# Interface mutations in a minibinder against a Nostoc peptidase M15A domain protein

The target is a peptidase M15A C-terminal domain-containing protein from Nostoc, possibly a single domain of it. The site is a largely helical surface, bordered by a strand and loops, that mixes hydrophobic side chains with glutamates.

Target sequence: MNLIHELCTCSNTYRKHEDLIKNPYPENPESTVALIYLISEIIQPTINKFGLENFKLTYGFCSKDLLRFLKREGSRICPEVDQHLAYEINNRGNYYCKHQGSACDFQVVGIDSRKVIDYLKTLNYDSIYYYGSDKPVHVSWAEAPRRKIWEFTASNTPRPYSNFQAF

The 87-residue minibinder faces this site with its third and fourth helices.

Starting sequence: MEELVRQYFDVLSDEQVDELHDIAEKYKDDPDELRKKFRKFNVKVLKELAKSKEAALLLAEFFIAFLLLLREDPERLLELIDEAFNQ

A model of the two together, with the target as the first chain:
Amino acid sequence: MNLIHELCTCSNTYRKHEDLIKNPYPENPESTVALIYLISEIIQPTINKFGLENFKLTYGFCSKDLLRFLKREGSRICPEVDQHLAYEINNRGNYYCKHQGSACDFQVVGIDSRKVIDYLKTLNYDSIYYYGSDKPVHVSWAEAPRRKIWEFTASNTPRPYSNFQAF
Amino acid sequence: MEELVRQYFDVLSDEQVDELHDIAEKYKDDPDELRKKFRKFNVKVLKELAKSKEAALLLAEFFIAFLLLLREDPERLLELIDEAFNQ
């Protein structure tokens, strides 16, 4: 598995619209290195822990072409806080995201996402978003990790993550 | 994984291998600093050698192998750096 390729091409949006999203890959080398660190410090250890056959990427790198497509489709993407953009630079020469790093969303099939987060907490993570026990987890890497874990409710209201067992 | 790390070192110049060896010798007992210095080194290499998207993707595979070996067996990585330096 080429994990850089998978991170750039795994989203349903890219797969459905490959003909319209010409370049799914990084344009800035700093983004490529940030993805490498996400892979080496977070993704590969997680794959080793839970098994490759159970690991499913659902989102990864957001290229400038993917971002342009999402905006044309009316997506409510907020580039200023979206670490999936990594270190990509807008036309004014500024980073899109204020918190440079990299990010992915993934699910471990058959495993409660709280258990996945228990393991992610042992790694060099920057942020983790929990959406429910049967939902993908969002994780980010950054050079200066914030180590913040957020839980998002059905109302889409973030709160600090609590490790209580959901039924 | 070792073979990809050796292939990475094969594309480096003598000056780049010297710098890599200097980082290894200076920071071998400080894992956090070693990782940070290797990151900066790898970013410089990517900027110098990645003249195309295909070259950047190949270097990415080298860097992943390098960082995984650093995580799993750092003494072995240091041995490979010594081998490259002493060639």
């Amino acid at each position: 598995m080429n994990l850089i390729h998978e991170l750039c091409t795994c989203s349903n949006t890219y797969r459905k619209h490959e003909d319209l999203i010409k370049n799914p890959y990084p344009e800035n080398p700093e983004s490529t290195v940030a993805l490498i660190y996400l892979i080496s410090e977070i993704i590969q250890p997680t794959i080793n822990k839970f098994g490759l056959e159970n690991f499913k990427l659902t989102y990864g790198f957001c290229s400038k072409d993917l971002l342009r497509f999402l905006k044309r489709e009316g997506s409510r993407i907020c580039p200023e806080v979206d670490q999936h953009l990594a270190y990509e630079i807008n036309n004014r020469g500024n980073y899109y995201c204020k918190h440079q790093g990299s990010a992915c969303d993934f699910q471990v099939v058959g495993i409660d996402s709280r258990k996945v987060i228990d393991y992610l907490k042992t790694l060099n993570y920057d942020s983790i978003y929990y959406y429910g026990s049967d939902k993908p987890v969002h994780v980010s890497w950054a050079e200066a990790p914030r180590r913040k874990i957020w839980e998002f409710t059905a109302s889409n209201t973030p709160r600090p993550y609590s490790n209580f067992q959901a039924f | 994984m070792e073979e990809l790390v050796r292939q990475y070192f094969d594309v480096l110049s003598d000056e780049q291998v010297d710098e890599l060896h200097d980082i290894a010798e200076k920071y071998k007992d400080d894992p956090d600093e070693l990782r940070k210095k290797f990151r900066k080194f790898n970013v410089k290499v990517l900027k110098e050698l990645a003249k195309s998207k295909e070259a950047a993707l190949l270097l990415a595979e080298f860097f992943i192998a390098f960082l995984l070996l650093l995580r799993e067996d750092p003494e072995r990585l240091l041995e490979l750096i010594d081998e490259a330096f002493n060639q």

All structures and effects on binding described here are computational predictions, not laboratory measurements. Each variant mutates the baseline, the best binder up to that point.

## The surface around target Tyr37 and Glu41

The first variant changes arginine 39 to phenylalanine and leucine 67 to valine, and predicted affinity increases greatly. On helix 3, Phe39 gives up a salt bridge to target Glu143, stays against target Tyr37, Trp141 and Glu143, and adds Val33, Ala34 and Tyr87. This largely hydrophobic pocket plausibly suits a ring better than a charge. Val67, on helix 4, adds target Glu41, while binder Arg35 gains hydrogen bonds to the target backbone at Ala142 and Glu143. Both mutations enter the baseline, their separate contributions unknown.

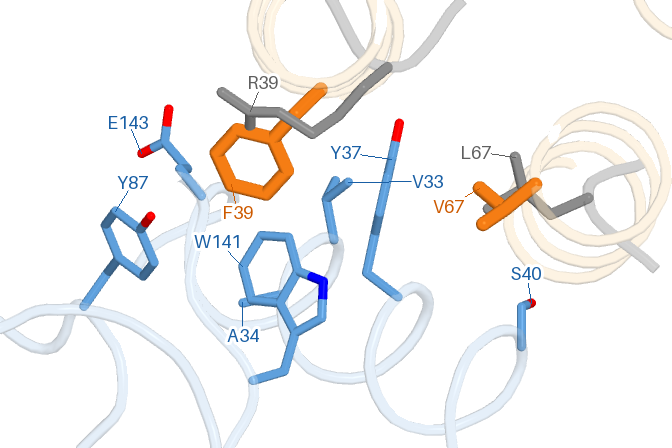
Arginine 39 to phenylalanine and leucine 67 to valine, old side chains gray and new orange, with target residues including Tyr37 and Trp141 in blue. The close-ups each come from a single predicted structure, whose polar contacts are dashed; the text goes by what most predictions agree on, which may be fewer bonds.

With lysine 36 to isoleucine and arginine 71 to asparagine, the design is predicted to bind worse. Ile36 loses target Ala144, and Asn71 trades target Pro45 for Glu41. Removing positive charges beside an acidic surface may contribute.

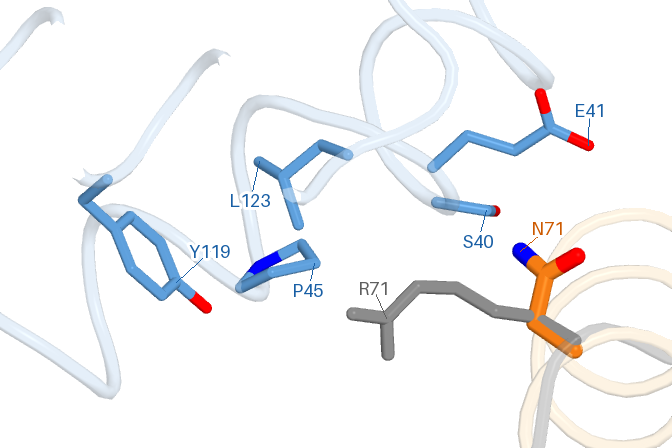
Arginine 71 to asparagine, with target Glu41 and Pro45.

Mutating arginine 35 to alanine and phenylalanine 39 to alanine puts the design far behind in the prediction. No reliable binding arrangement emerges. Methyl groups presumably cannot replace either the ring in the pocket or the salt bridge from Arg35 to target Glu41.

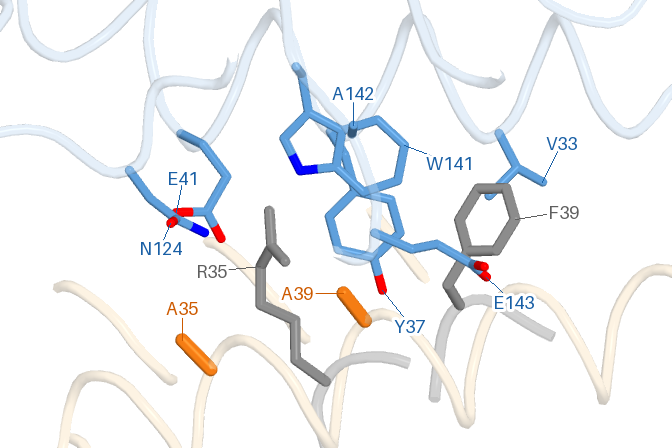
Arginine 35 and phenylalanine 39 to alanine, with target Tyr37, Glu41 and Trp141.

For arginine 35 to serine with valine 43 to glutamate, predicted affinity decreases sharply. The binder's placement is uncertain. Serine is probably too short for arginine's polar contacts, and glutamate puts a negative charge where valine lies against target Glu30 and Val33.

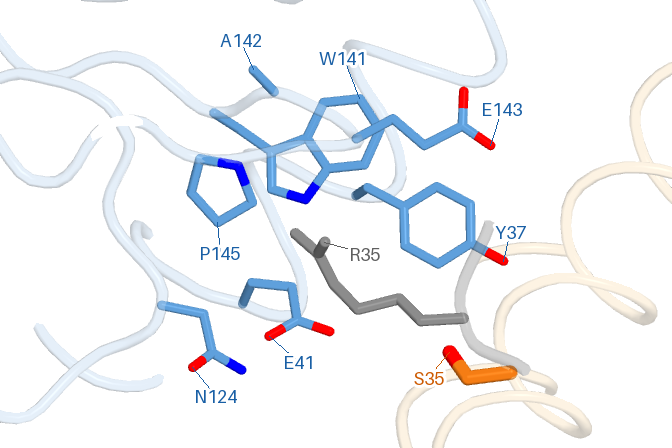
Arginine 35 to serine, with target Glu41, Ala142 and Glu143.

A variant combining phenylalanine 39 to asparagine, valine 67 to leucine and arginine 71 to lysine is predicted to bind far worse. Asn39 and Leu67 each retain only target Tyr37, and Lys71 merely grazes the surface. The binder shifts and Arg35 loses its bonds to the target backbone, suggesting that a filled pocket helps position it.

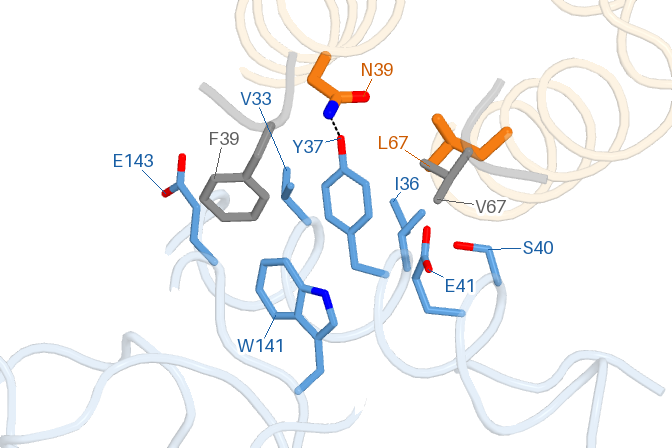
Phenylalanine 39 to asparagine and valine 67 to leucine, with target Tyr37 and Ser40.

Together, phenylalanine 39 to leucine, alanine 60 to glycine and valine 67 to glutamate come out far behind in the prediction. Without a dependable complex, explanations are tentative: leucine may underfill the pocket, glycine may loosen helix 4, and Glu67 may repel target Glu41.

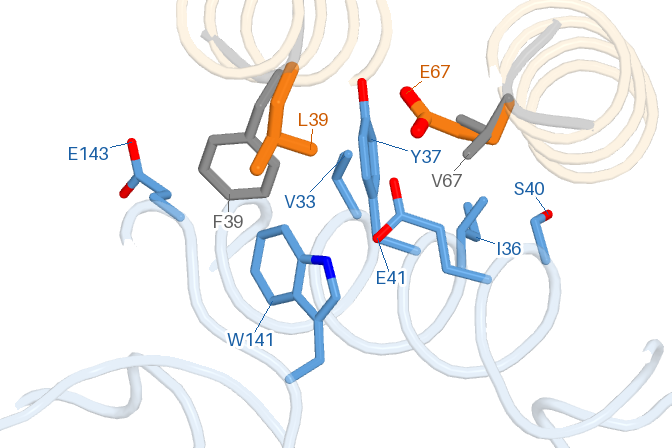
Phenylalanine 39 to leucine and valine 67 to glutamate, overlaid on the baseline pose, with target Tyr37 and Glu41.

## The rim and the loop around target Glu143

When phenylalanine 38 to methionine accompanies arginine 71 to tyrosine, predicted affinity decreases. Position 38 remains peripheral, while Tyr71 leaves target Pro45 for Glu41 and Asn124. Binder Asn42 loses its hydrogen bond to target Tyr37, so part of the cost may be indirect.

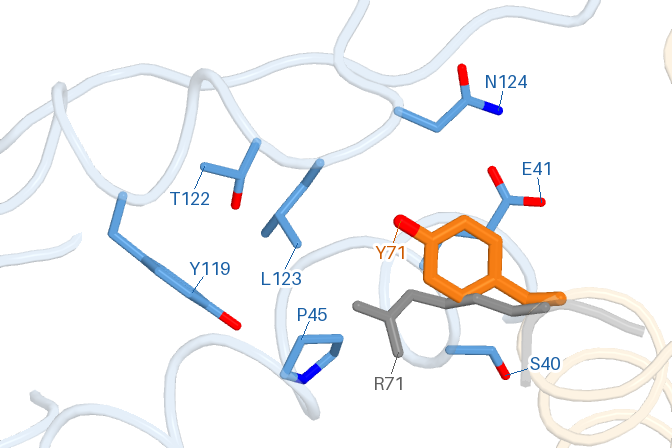
Arginine 71 to tyrosine, with target Glu41, Pro45 and Asn124.

Changing arginine 35 to asparagine and arginine 71 to asparagine gives a design predicted to bind much worse. Both short, neutral side chains scarcely reach the target. The salt bridge and backbone hydrogen bonds of Arg35 disappear, a likely source of the penalty.

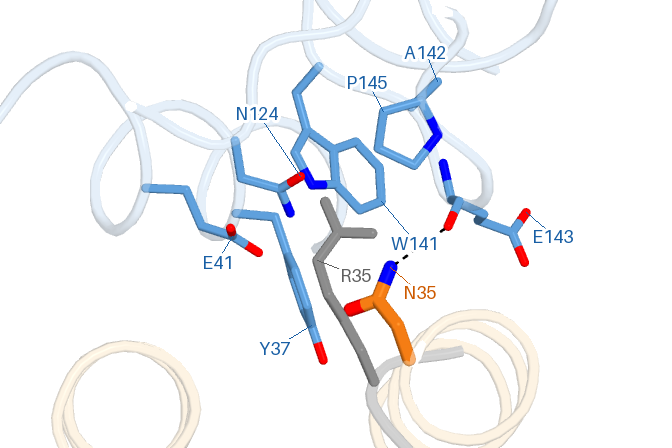
Arginine 35 to asparagine, with target Glu41 and Glu143.

The combination of lysine 36 to arginine, lysine 40 to arginine and valine 43 to alanine comes out behind in the prediction. Arg40 adds a salt bridge to target Glu30, but Arg36 loses target Ala144 and binder Asn42 loses its hydrogen bond. Ala43 still meets target Glu30 and Val33, though probably less snugly than valine.

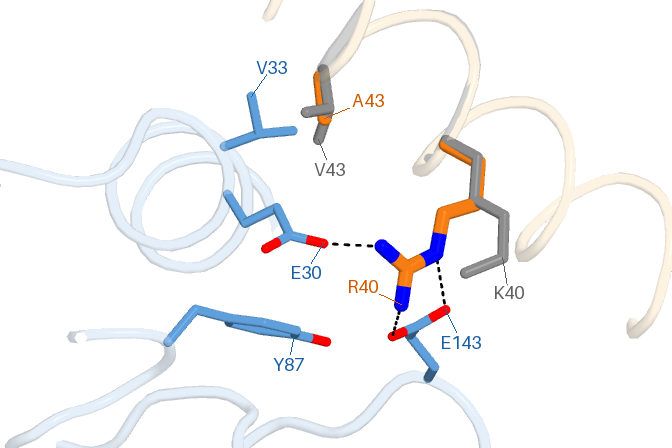
Valine 43 to alanine and lysine 40 to arginine, with target Glu30, Val33 and Glu143.

With arginine 35 to histidine, leucine 46 to threonine and valine 67 to asparagine, predicted affinity decreases. His35 hydrogen-bonds to target Glu41 and Asn124, and Asn67 to target Tyr37 and Ser40. These bonds apparently cannot offset the lost salt bridge and the retreat of Thr46 from target Pro29 and Thr32.

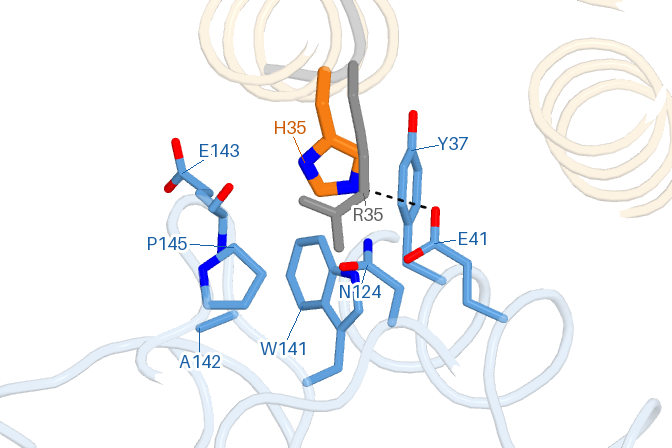
Arginine 35 to histidine, with target Glu41, Asn124 and Glu143.

Pairing lysine 36 to arginine with alanine 60 to leucine leaves predicted affinity about the same. Arg36 exchanges contact with target Ala144 for a hydrogen bond to the backbone of target Glu143, and Leu60 reaches target Thr32 and Ile36. The new contacts bring no evident benefit, and the baseline stands.

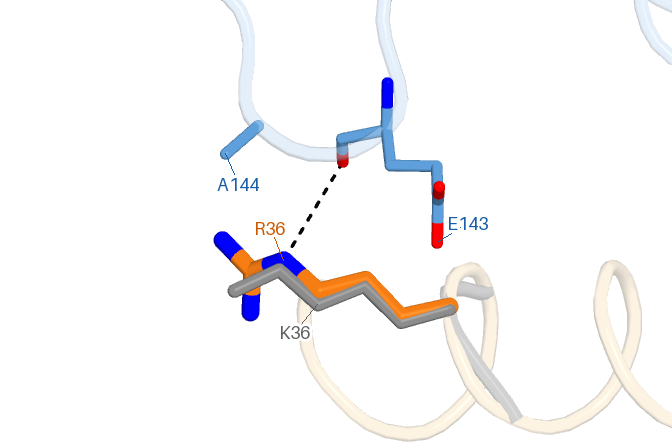
Lysine 36 to arginine, with target Glu143 and Ala144.

The variant carrying phenylalanine 39 to leucine and leucine 46 to threonine is predicted to bind far worse. Leu39 misses target Val33, Ala34 and Tyr87, Thr46 keeps only target Pro29, and binder Arg35 releases the loop backbone. Hydrophobicity alone seems insufficient at position 39, although the threonine may share the cost.

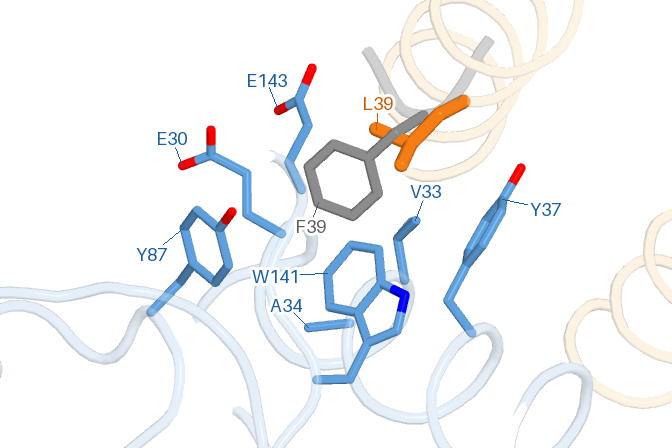
Phenylalanine 39 to leucine, with target Val33, Ala34 and Tyr87.

Arginine 35 to glycine, phenylalanine 63 to aspartate and leucine 68 to tyrosine together fall far behind in the prediction. Tyr68 gains a hydrogen bond to target Asn48, but Gly35 has no side chain to hold the loop, and binder Lys36 and Lys40 both lose target Glu143. Asp63 also sets a charge against hydrophobic target Ile36, which is probably unfavorable.

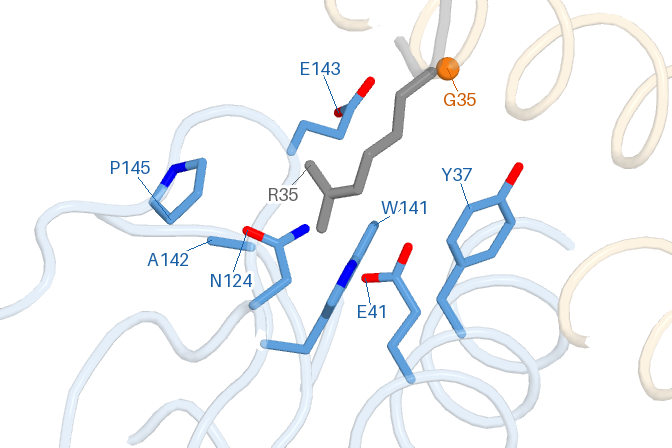
Arginine 35 to glycine, with target Glu41, Trp141 and Glu143.

## The helical face from target Pro29 to Ile36

With lysine 40 to arginine and leucine 46 to tyrosine, the design comes out ahead in the prediction. Arg40 forms salt bridges with target Glu30 and Glu143, whereas lysine reaches only the latter. Tyr46 meets target Pro29, Thr32 and Val33 as leucine does, perhaps covering them more broadly. Arg40 also appears in an earlier variant that falls behind, so its extra bridge does not guarantee a gain. Both mutations join the baseline.

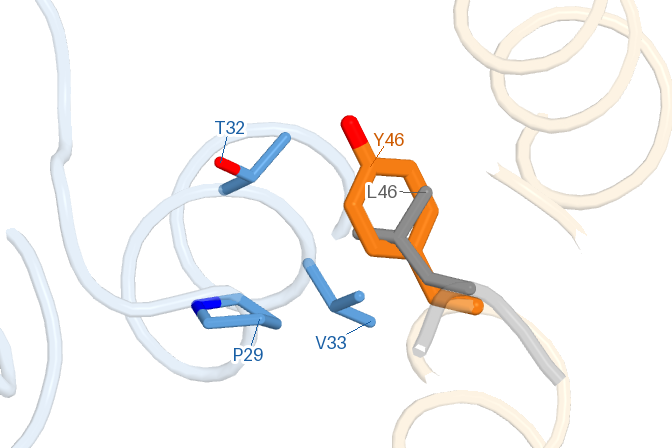
Leucine 46 to tyrosine, with target Pro29, Thr32 and Val33.

The next variant changes phenylalanine 38 to leucine, alanine 60 to glutamine and phenylalanine 63 to glutamine, and is predicted to bind better. Gln60 extends beyond target Ile36 to Ile4 and Thr32, Gln63 keeps target Ile36 but loses Val33, and Leu38 stays peripheral. Binder Ile64 gains target Ile36 and Ile39, suggesting that helix 4 seats more closely. All three mutations are carried forward, with no way to apportion credit.

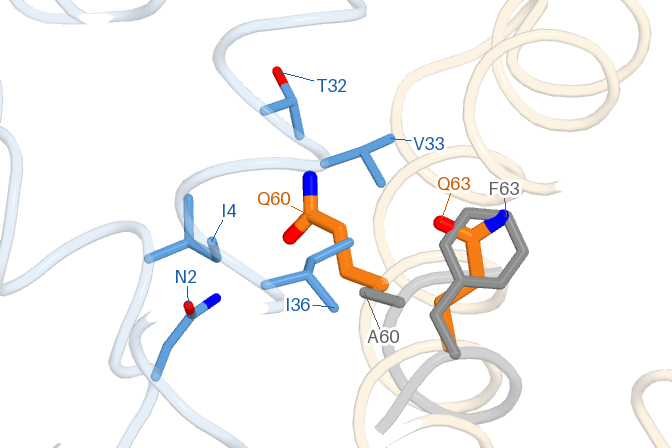
Alanine 60 and phenylalanine 63 to glutamine, with target Ile4, Thr32 and Ile36.

## The pocket and its acidic border

After lysine 36 to alanine and leucine 70 to tryptophan, predicted affinity is essentially unchanged. Ala36 gives up target Glu143 and Ala144, while Trp70 only brushes target Glu41. The lysine's contacts appear dispensable here, unless the two effects cancel. Neither mutation is kept.

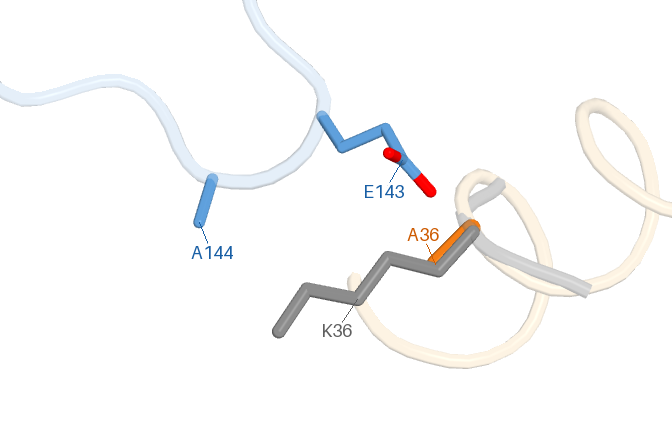
Lysine 36 to alanine, with target Glu143 and Ala144.

Combining arginine 35 to tryptophan, arginine 40 to tryptophan and valine 43 to leucine makes predicted affinity decrease steeply. Leu43 keeps valine's partners, but the salt bridges to target Glu30, Glu41 and Glu143 vanish. Binder Phe39 also loses target Ala34 and Tyr87, possibly because bulkier neighbors disturb its fit.

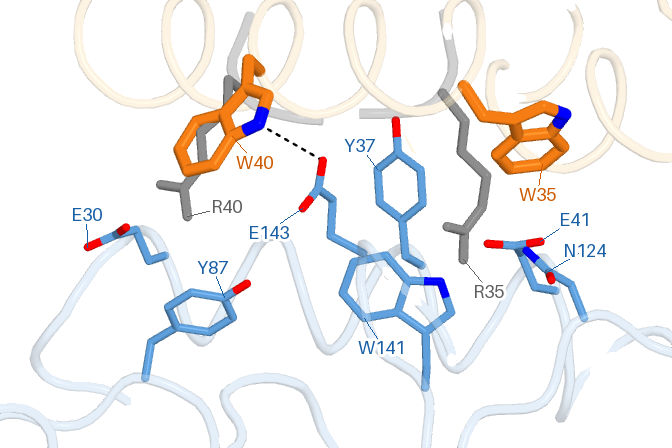
Arginines 35 and 40 to tryptophan, with target Glu30, Glu41 and Glu143.

A design with phenylalanine 39 to isoleucine and glutamine 63 to tryptophan is predicted to bind far worse. It cannot be placed reliably on the target. Branched isoleucine may fit the pocket poorly, and tryptophan may crowd target Ile36.

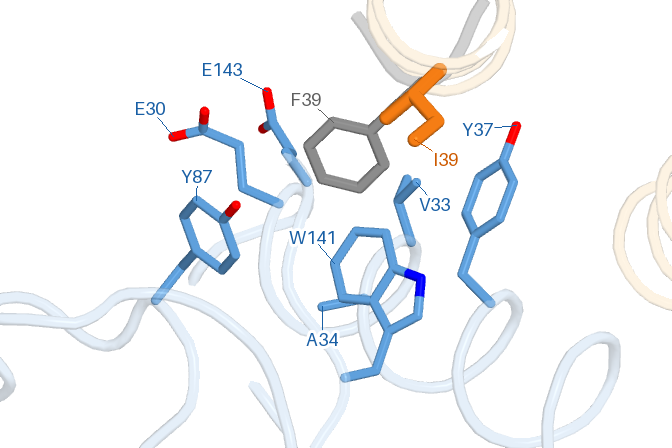
Phenylalanine 39 to isoleucine, with target Tyr37, Tyr87 and Trp141.

## The whole interface

The best design overall differs from the start at Leu38, Phe39, Arg40, Tyr46, Gln60, Gln63 and Val67. It is predicted to bind far better than the starting design, with a confidently modelled interface.

Final sequence: MEELVRQYFDVLSDEQVDELHDIAEKYKDDPDELRKKLFRFNVKVYKELAKSKEAALLLQEFQIAFVLLLREDPERLLELIDEAFNQ

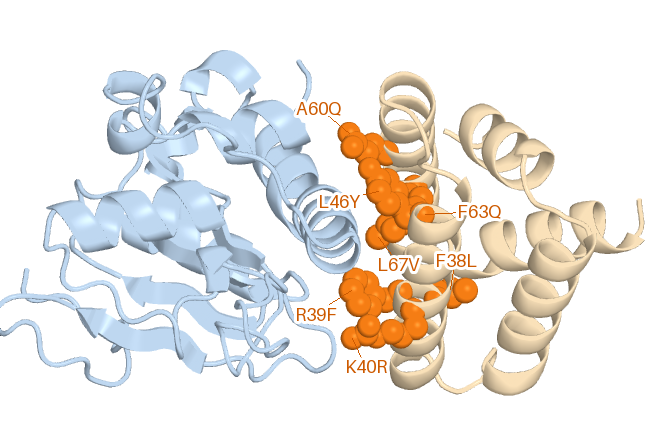
The final complex, target pale blue and binder pale orange, with side chains that differ from the start as orange spheres.

On binder helix 3, the predictions favor phenylalanine at position 39, in the pocket lined by target Val33, Ala34, Tyr37, Tyr87 and Trp141. Long, positive side chains flank it: Arg35 links target Glu41 to the loop backbone, and Arg40 spans target Glu30 and Glu143. Valine at 43 and a large residue such as tyrosine at 46 cover the adjoining target helix.

On helix 4, the favored combination has glutamines at 60 and 63 and isoleucine at 64 around target Ile36, compact valine at 67, and arginine at 71 near target Glu41 and Pro45.

The predictions disfavor variants that replace binder Arg35, Phe39 or Arg71, shrink positions 43 or 46, or put acidic residues at 43, 63 or 67. Because every variant combines mutations, these preferences for single positions remain inferences.